# Reshaping a minibinder for a bacterial tautomerase

The target was a bacterial tautomerase, possibly a single domain of it: MPIINVKLAKGRTSEQKQQFVKAVTKEAVRMLNVKEEWVTVIFDEYERENWASNGQLHSIKFGDGFGKQGVE

The starting design was a minibinder of 78 residues: MDYTIEVDVFEAGGNEYAALIAYRPDGSIKAARVIRLEDDEPADADVDNFDPNETYIVEPKYDEETETAFIDVEPDDD

Structure prediction before any mutation:
């Protein structure tokens, strides 16, 4: 039973999440040759200040505004 | 067989991407790909030829010159 752990920034609507769930489930089926009904998706949403990459917080690198700019 | 897929969402070049990395139960990488979330198009290169006996460093990257997201794969022979 495949489990998809999705870590993403806050700010998406339910509709966007639904589209995302369909996309990642479809890719899991393709990548792993499993049945769609076996796939479980769990979201972990984070503020950008709770993420870092390359030694820098995303709130510094990209700013706090999701959907407005996506960069700062 | 129970796979685990980690999804890492990142922004580059004004777009959002999702890097999907599938792991086998023993922790080895089964497959990886990146997709562009705006229109659900695959960005570039599916990588699905991982040797279960090898360790890899897998990193989603963005090339600003080509404006292309991709999966960078390097063998980790440690």
């Amino acid at each position: 039973m495949p489990i998809i752990n999705v870590k993403l920034a806050k700010g998406r609507t339910s509709e966007q999440k639904q589209q995302f769930v369909k996309a990642v489930t479809k890719e899991a089926v393709r990548m792993l040759n499993v049945k769609e009904e076996w796939v479980t998706v769990i979201f972990d949403e984070y503020e950008r200040e709770n993420w870092a990459s390359n030694g820098q917080l995303h709130s510094i690198k990209f700013g706090d505004g999701f959907g407005k700019q996506g960069v700062e | 067989m129970d796979y685990t897929i980690e999804v890492d969402v990142f922004e580059a070049g004004g777009n959002e991407y999702a890097a999907l990395i599938a792991y086998r139960p023993d922790g080895s990488i089964k497959a990886a790909r990146v997709i562009r979330l705006e229109d659900d198009e695959p960005a570039d290169a599916d990588v699905d030829n991982f040797d279960p006996n090898e360790t890899y460093i897998v990193e989603p990257k963005y090339d600003e010159e080509t404006e292309t997201a991709f999966i960078d794969v390097e063998p980790d022979d440690d």

The site combined a target strand, Ile3 to Leu8, with a helix bearing the hydrophobic residues Phe20, Val24, Met31 and Leu32 and the charged Glu27 and Arg30. The binder's first strand paired with the target strand through backbone hydrogen bonds, while its second and third strands faced the helix.

All structures and binding outcomes here were computed, not measured. Each mutant carried substitutions in the binder and was compared with the working design, the best one found up to that point.

## Mutant 1

In silico, Leu20→Lys was expected to lower affinity for the target. Leu20, on the binder's second strand, had rested against target Val24 and Met31, and the mutant could not be placed reliably. A charged amine probably suited this hydrophobic patch poorly, since burying a charge strips it of water.

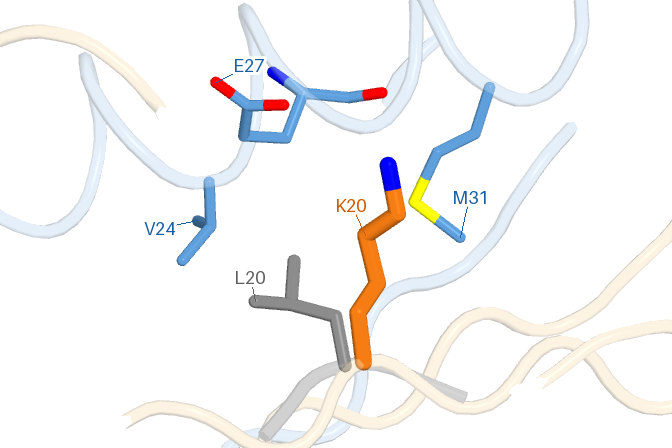
Leu20→Lys is laid onto the earlier design's pose, with the old side chain gray, the new one orange, and target Val24, Glu27 and Met31 blue. The close-ups each come from a single predicted structure, whose polar contacts are dashed; a bond that most other predictions lack is treated as absent in the text.

## Mutant 2

The computed binding call for Met1→Ser with Leu37→Ala was a gain. Binder position 1 had no lasting target contact in either form, and loop position 37 still touched target Phe20 as alanine. Elsewhere, binder Arg33 was no longer close to the like-charged target Arg30. A small side chain seemed sufficient at position 37, though neither substitution was tested alone. Both entered the working design.

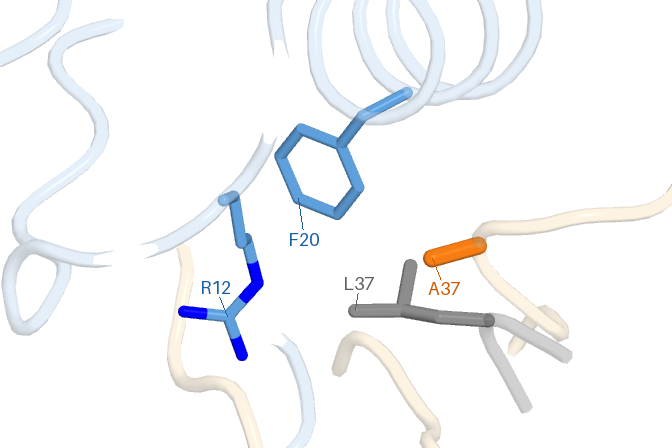
Leu37→Ala is shown with target Arg12 and Phe20.

## Mutant 3

In silico, the Ile35→Ala mutant's affinity declined relative to the working design. From the binder's third strand, isoleucine had covered target Ala23, Val24 and Glu27, whereas alanine gave no dependable pose. A lone methyl group was probably too short to fill the space between sheet and helix.

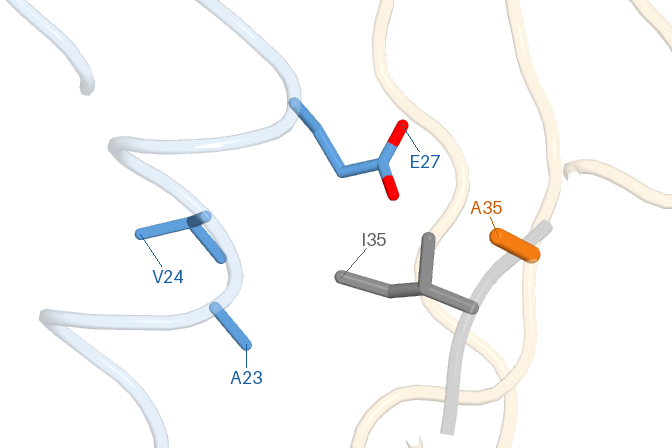
Ile35→Ala is shown with target Ala23, Val24 and Glu27.

## Mutant 4

For Glu11→Met, Leu20→Ile and Ala31→Gly, the model predicted severely impaired binding. Binder Glu11 had touched target Val71, and the other two residues had shared target Met31. No convincing complex emerged. Isoleucine branches closer to the backbone than leucine, and glycine has no side chain, so the fit around target Met31 may have suffered from two directions.

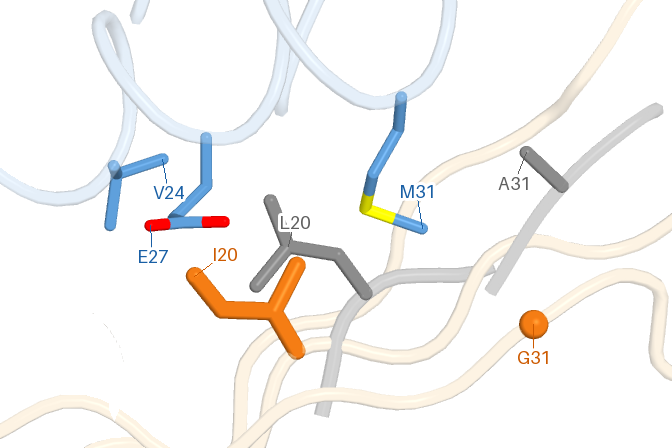
Leu20→Ile and Ala31→Gly appear with target Val24, Glu27 and Met31.

## Mutant 5

Glu11→Asp, Asn15→Asp and Leu20→Ala were predicted to be a major setback. The mutant's placement was uncertain. Binder Asn15 had made no regular contact, but the other substitutions shortened side chains that had reached target Val71, Val24 and Met31. Every replacement of binder Leu20 had now fared badly, suggesting a preference for leucine's size and shape, although only lysine was tested alone.

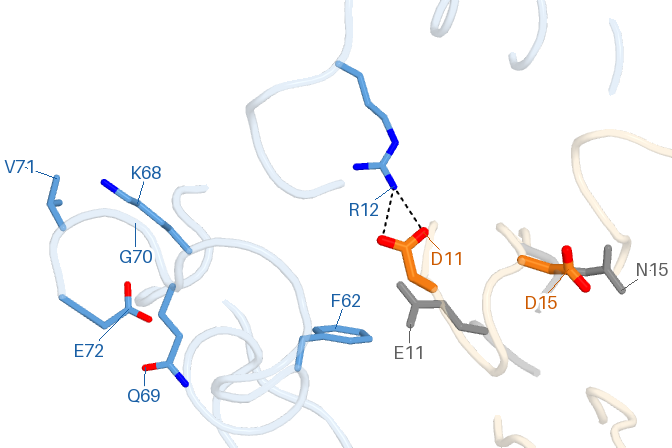
Glu11→Asp and Asn15→Asp appear with target residues including Arg12, Phe62 and Val71.

## Mutant 6

In silico, Asp40→Gly was expected to raise affinity. This binder loop aspartate had formed a salt bridge with target Lys26, while glycine only grazed target Ala23. Binder Glu6 gained contact with target Asn5, but binder Arg33 and Asp46 came near the like charges of target Arg30 and Glu27, respectively.

The contacts did not readily explain the gain. Exposed salt bridges often contribute little, and glycine's flexibility may have let the loop settle better. The substitution was kept.

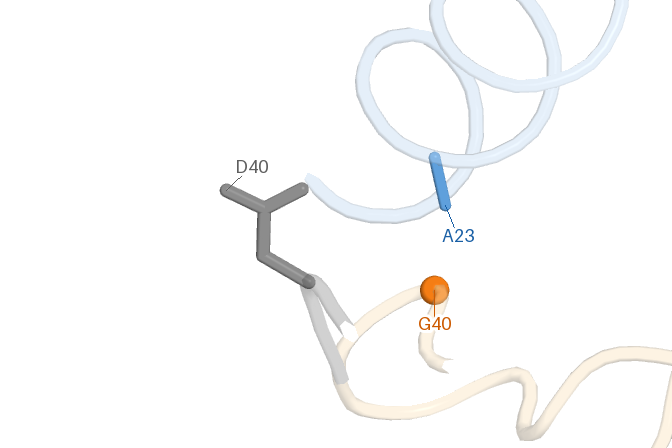
Asp40→Gly is shown near target Ala23, with the old binder laid onto the new pose.

## Mutant 7

The computed binding call for Glu6→Asn was essentially no change. On the binder's first strand, asparagine kept the hydrogen bond to target Asn5 but lost glutamate's packing against it, while binder Ala31 gained contact with target Met31. The negative charge therefore seemed dispensable. The working design retained Glu6.

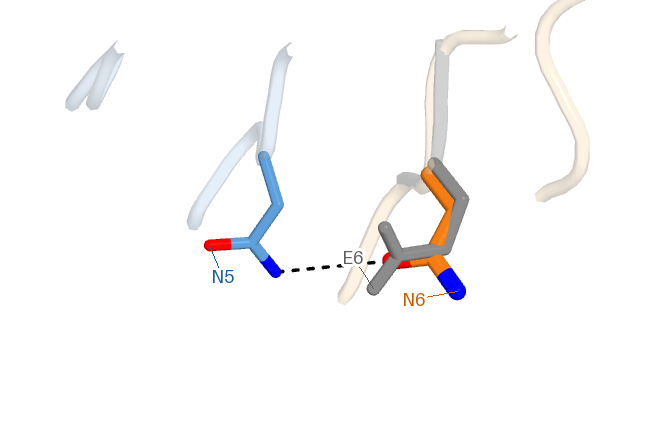
Glu6→Asn is shown with target Asn5.

## Mutant 8

With Tyr3→Asp, Glu6→Gln, Ala37→Leu and Asp46→Leu, modelled affinity fell below that of the working design. Binder Asp3 still touched target Leu32, and the new leucines met target Phe20 and Met31. However, binder Gln6 let go of target Asn5, and binder Ile5 and Val7 lost backbone hydrogen bonds to the target strand. This weakened pairing plausibly outweighed any added hydrophobic contact, but could not be traced to one substitution.

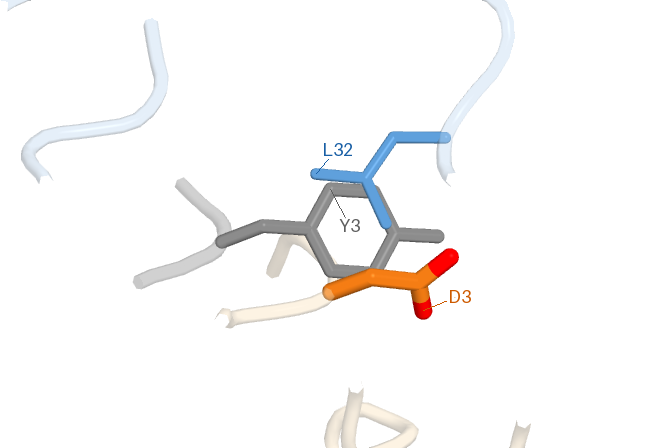
Tyr3→Asp is shown with target Leu32.

## Mutant 9

The model predicted greatly impaired binding for Glu16→Tyr, Lys30→Met and Asp46→Pro. Binder Glu16 and Asp46 had formed salt bridges with target Arg12 and Arg30, respectively, while binder Lys30 had brushed target Leu32. The mutant had no trustworthy pose. Removing both acids may have been costly, as may proline's restriction of the loop.

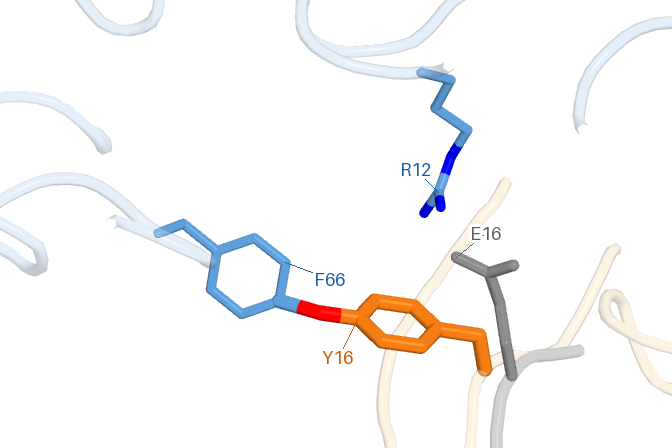
Glu16→Tyr appears with target Arg12 and Phe66.

## Mutant 10

Val9→Ile, Ala22→Glu and Lys30→Arg were likely a large setback for predicted binding. Binder Val9 had nestled against target Leu8 and Phe20, while the other two had lightly touched the end of the target helix. No reliable arrangement was found. Isoleucine may have crowded its niche, or glutamate may have brought a charge too near target Met31 and Leu32.

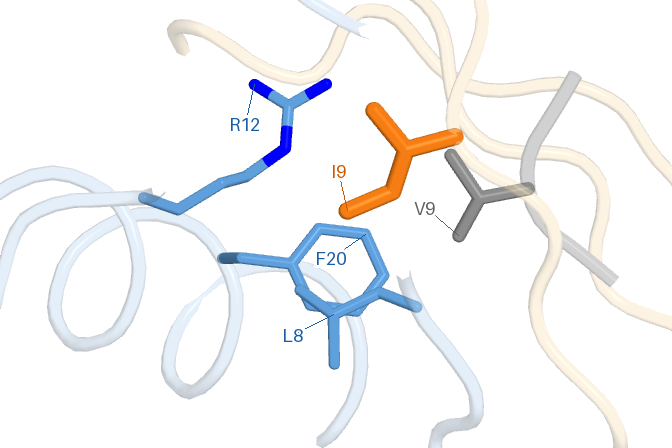
Val9→Ile appears with target Leu8, Arg12 and Phe20.

## Mutant 11

In silico, Thr4→Ser, Glu6→Tyr, Ala31→Pro and Glu38→Gly were expected to lower affinity sharply. Binder Thr4 and Ala31 had skimmed target Ile3 and Met31, while binder Glu6 and Glu38 had hydrogen-bonded to target Asn5 and Gln19. The new complex could not be modelled with confidence. Proline was one plausible cause, since it lacks the backbone amide hydrogen used in strand pairing and could have distorted the binder's third strand.

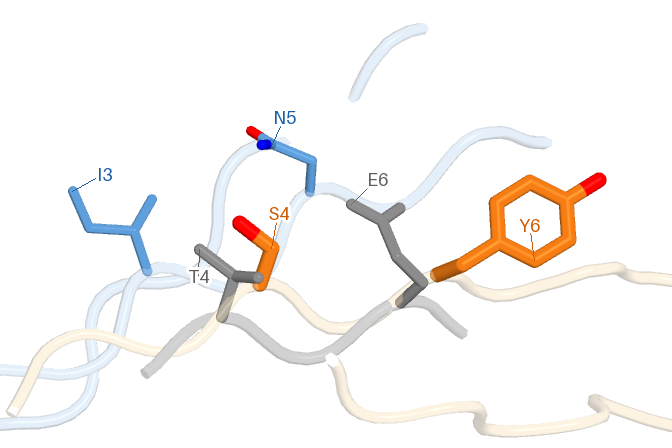
Glu6→Tyr and Thr4→Ser are shown with target Ile3 and Asn5.

## Mutant 12

The computed binding call for Tyr3→Pro with Glu38→Gln was a loss. Proline preserved contact with target Leu32, but glutamine only brushed target Gln16 and Gln19. Binder Ile5 lost its backbone hydrogen bonds to the target strand, and binder Glu6 its bond to target Asn5. New contacts, including a salt bridge from binder Glu11 to target Arg48, apparently did not compensate. As in mutant 8, replacing binder Tyr3 coincided with frayed strand pairing.

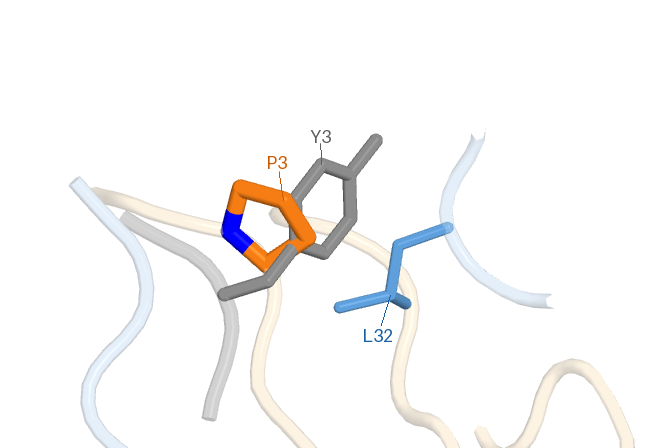
Tyr3→Pro is shown with target Leu32.

## Mutant 13

In silico, affinity with Asp8→Leu, Ala19→Ser and Asp46→Leu improved over the working design. On the binder's first strand, Leu8 reached target Trp51, where aspartate had found no steady partner. Binder position 46 exchanged a salt bridge to target Arg30, and proximity to the like-charged target Glu27, for hydrophobic contact with target Met31. Binder position 19 stayed off the interface.

Binder Val7 and Val9 also gained backbone hydrogen bonds with target Lys7, although binder Arg33 and Ile35 lost some helix contact. Longer strand pairing and added hydrophobic burial probably helped. Asp46→Leu had also appeared in mutant 8, so it did not guarantee a gain. All three substitutions were carried forward.

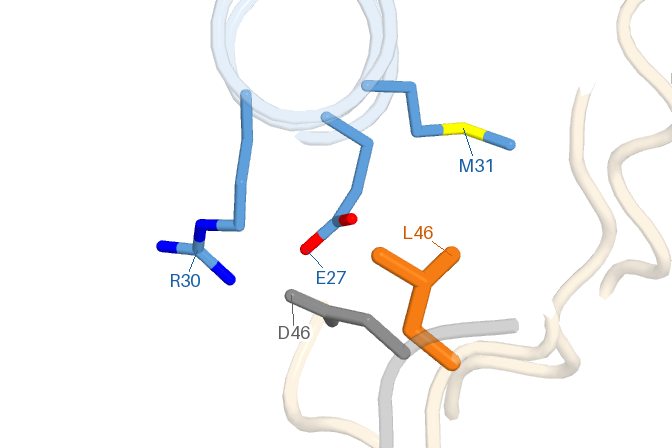
Asp46→Leu appears with target Glu27, Arg30 and Met31.

## Mutant 14

Model output for Val7→Ile, Glu16→Lys and Arg33→Ala indicated strongly impaired binding. Binder Ile7 touched target Ile4, Phe20 and Val24 but lacked valine's backbone bonds to target Asn5 and Lys7. The other substitutions removed salt bridges to target Arg12 and Glu27, and binder Glu6 lost hold of target Asn5. A new bridge from binder Glu41 to target Lys26 seemed too little to offset the lost pairing and charge complementarity.

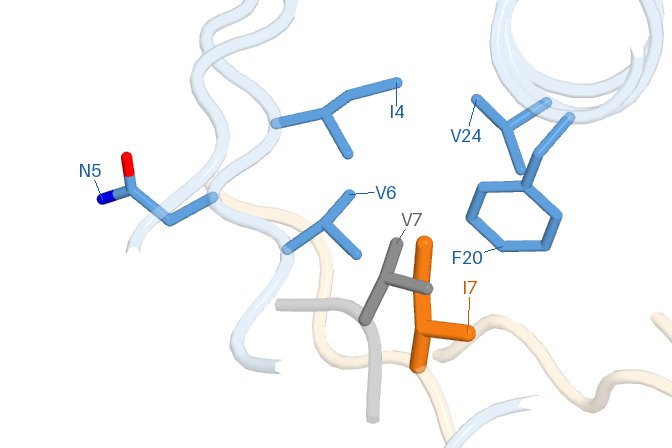
Val7→Ile appears with target Ile4, Asn5, Val6, Phe20 and Val24.

## Mutant 15

Gly40→Met was predicted to be a setback. Glycine had scarcely met target Ala23 and Glu27, whereas methionine lay against target Phe20 and Ala23, and binder Ala22 gained contact with target Leu32. The added contacts did not explain the decline. Glycine had now outperformed both aspartate and methionine, suggesting that this loop valued flexibility or minimal bulk.

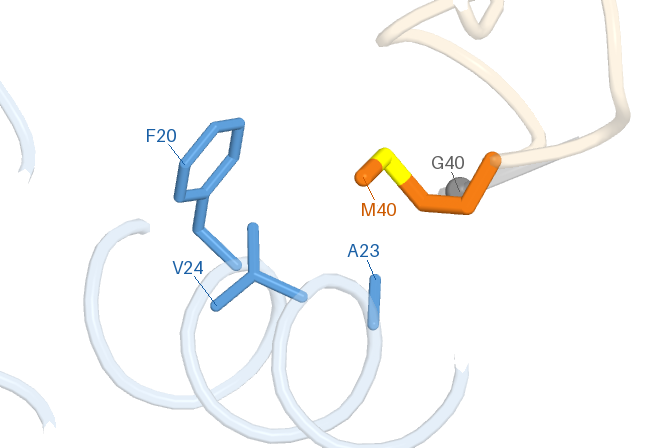
Gly40→Met is shown with target Phe20, Ala23 and Val24.

## Mutant 16

In silico, Phe10→Val with Gly40→Ile was expected to reduce affinity greatly. Binder Phe10 had no persistent target contact, and the mutant gave no clear binding mode. A stiff, branched residue at position 40 may have constrained the loop, although losing phenylalanine could also have disturbed the binder's own sheet.

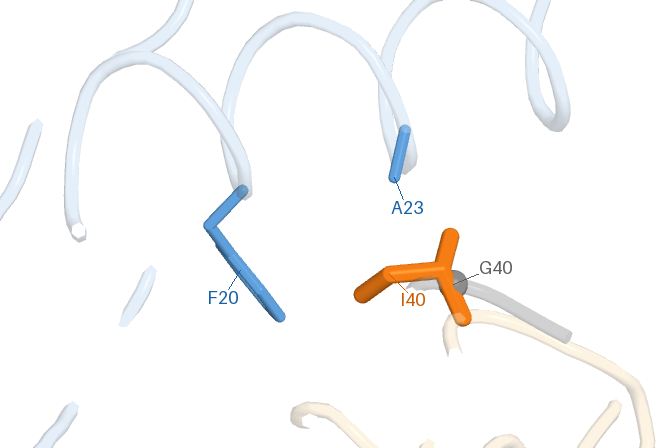
Gly40→Ile is shown with target Phe20 and Ala23.

## Mutant 17

The computed binding call for Asp2→Leu, Val7→Ile, Leu8→Phe and Ala22→Arg was a heavy loss. Binder Asp2 had hydrogen-bonded to the backbone of target Met1, while binder Val7 and Leu8 had engaged the target's strand and Trp51. Binder Ala22 had sat at the edge of target Met31 and Leu32. Without a credible pose the cause remained open, but extra bulk may have hindered strand pairing. Both mutants containing Val7→Ile had fared very poorly.

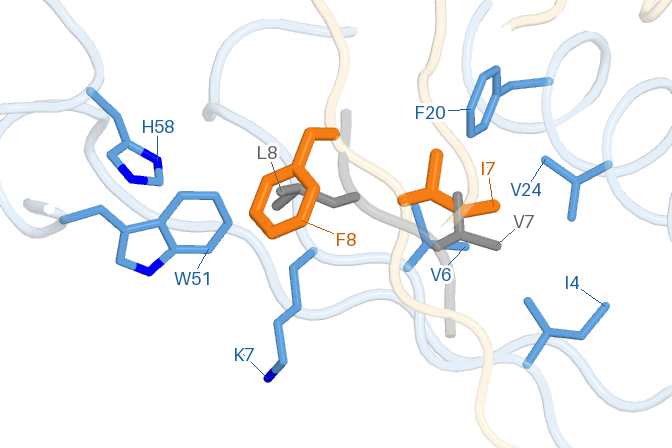
Val7→Ile and Leu8→Phe appear with target residues including Val6, Phe20 and Trp51.

## Mutant 18

With Val34→Leu, Glu54→Gln, Pro60→Ile and Thr68→Glu, modelled affinity rose above that of the working design. None of these binder positions had a stable target contact before or after, although binder Arg33 regained packing against target Glu27 and binder Leu46 met target Arg30. The benefit was presumably indirect, perhaps because isoleucine suited the fourth strand better than proline. All four substitutions were kept.

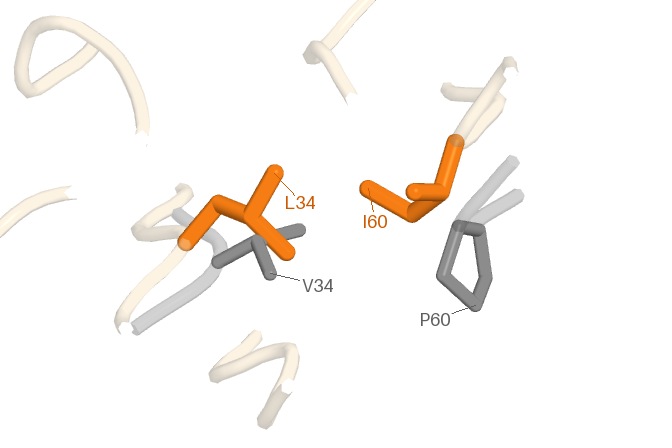
Val34→Leu and Pro60→Ile are shown, with no target residue near enough to draw.

## The final design

Mutant 18 was the best overall, with a confidently modelled interface and far better predicted binding than the start. It combined Met1→Ser, Asp8→Leu, Ala19→Ser, Val34→Leu, Leu37→Ala, Asp40→Gly, Asp46→Leu, Glu54→Gln, Pro60→Ile and Thr68→Glu.

Its sequence was: SDYTIEVLVFEAGGNEYASLIAYRPDGSIKAARLIRAEDGEPADALVDNFDPNQTYIVEIKYDEETEEAFIDVEPDDD

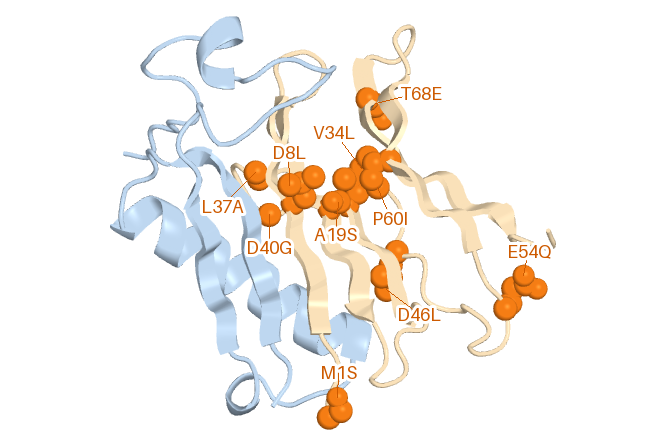
The whole final complex shows the target in pale blue and the binder in pale orange, with side chains that differ from the start as orange spheres.

## What this target wants from a binder

The predictions favored sustained backbone pairing between binder Tyr3, Ile5, Val7 and Val9 and target Ile3, Asn5 and Lys7, with those binder side chains covering hydrophobic surface from target Leu32 to Phe20. Binder position 6 accepted either glutamate or asparagine as a hydrogen-bonding partner, and leucine at position 8 reached target Trp51.

Against the helix, they favored substantial hydrophobic side chains at binder Leu20 and Ile35, with glycine at loop position 40. The best design also had alanine at positions 22, 31 and 37, leucine at 46, and salt bridges from binder Glu16 and Arg33 to target Arg12 and Glu27, though these positions were only varied in combinations.

The predictions argued most directly against lysine at binder position 20, shortening Ile35, and adding a side chain at position 40. Combined substitutions also cautioned against replacing binder Tyr3, enlarging Val7 or Val9, charging position 22, removing Glu16 or putting proline in the third strand. Extra contacts did not ensure better predicted binding, especially when strand pairing was lost.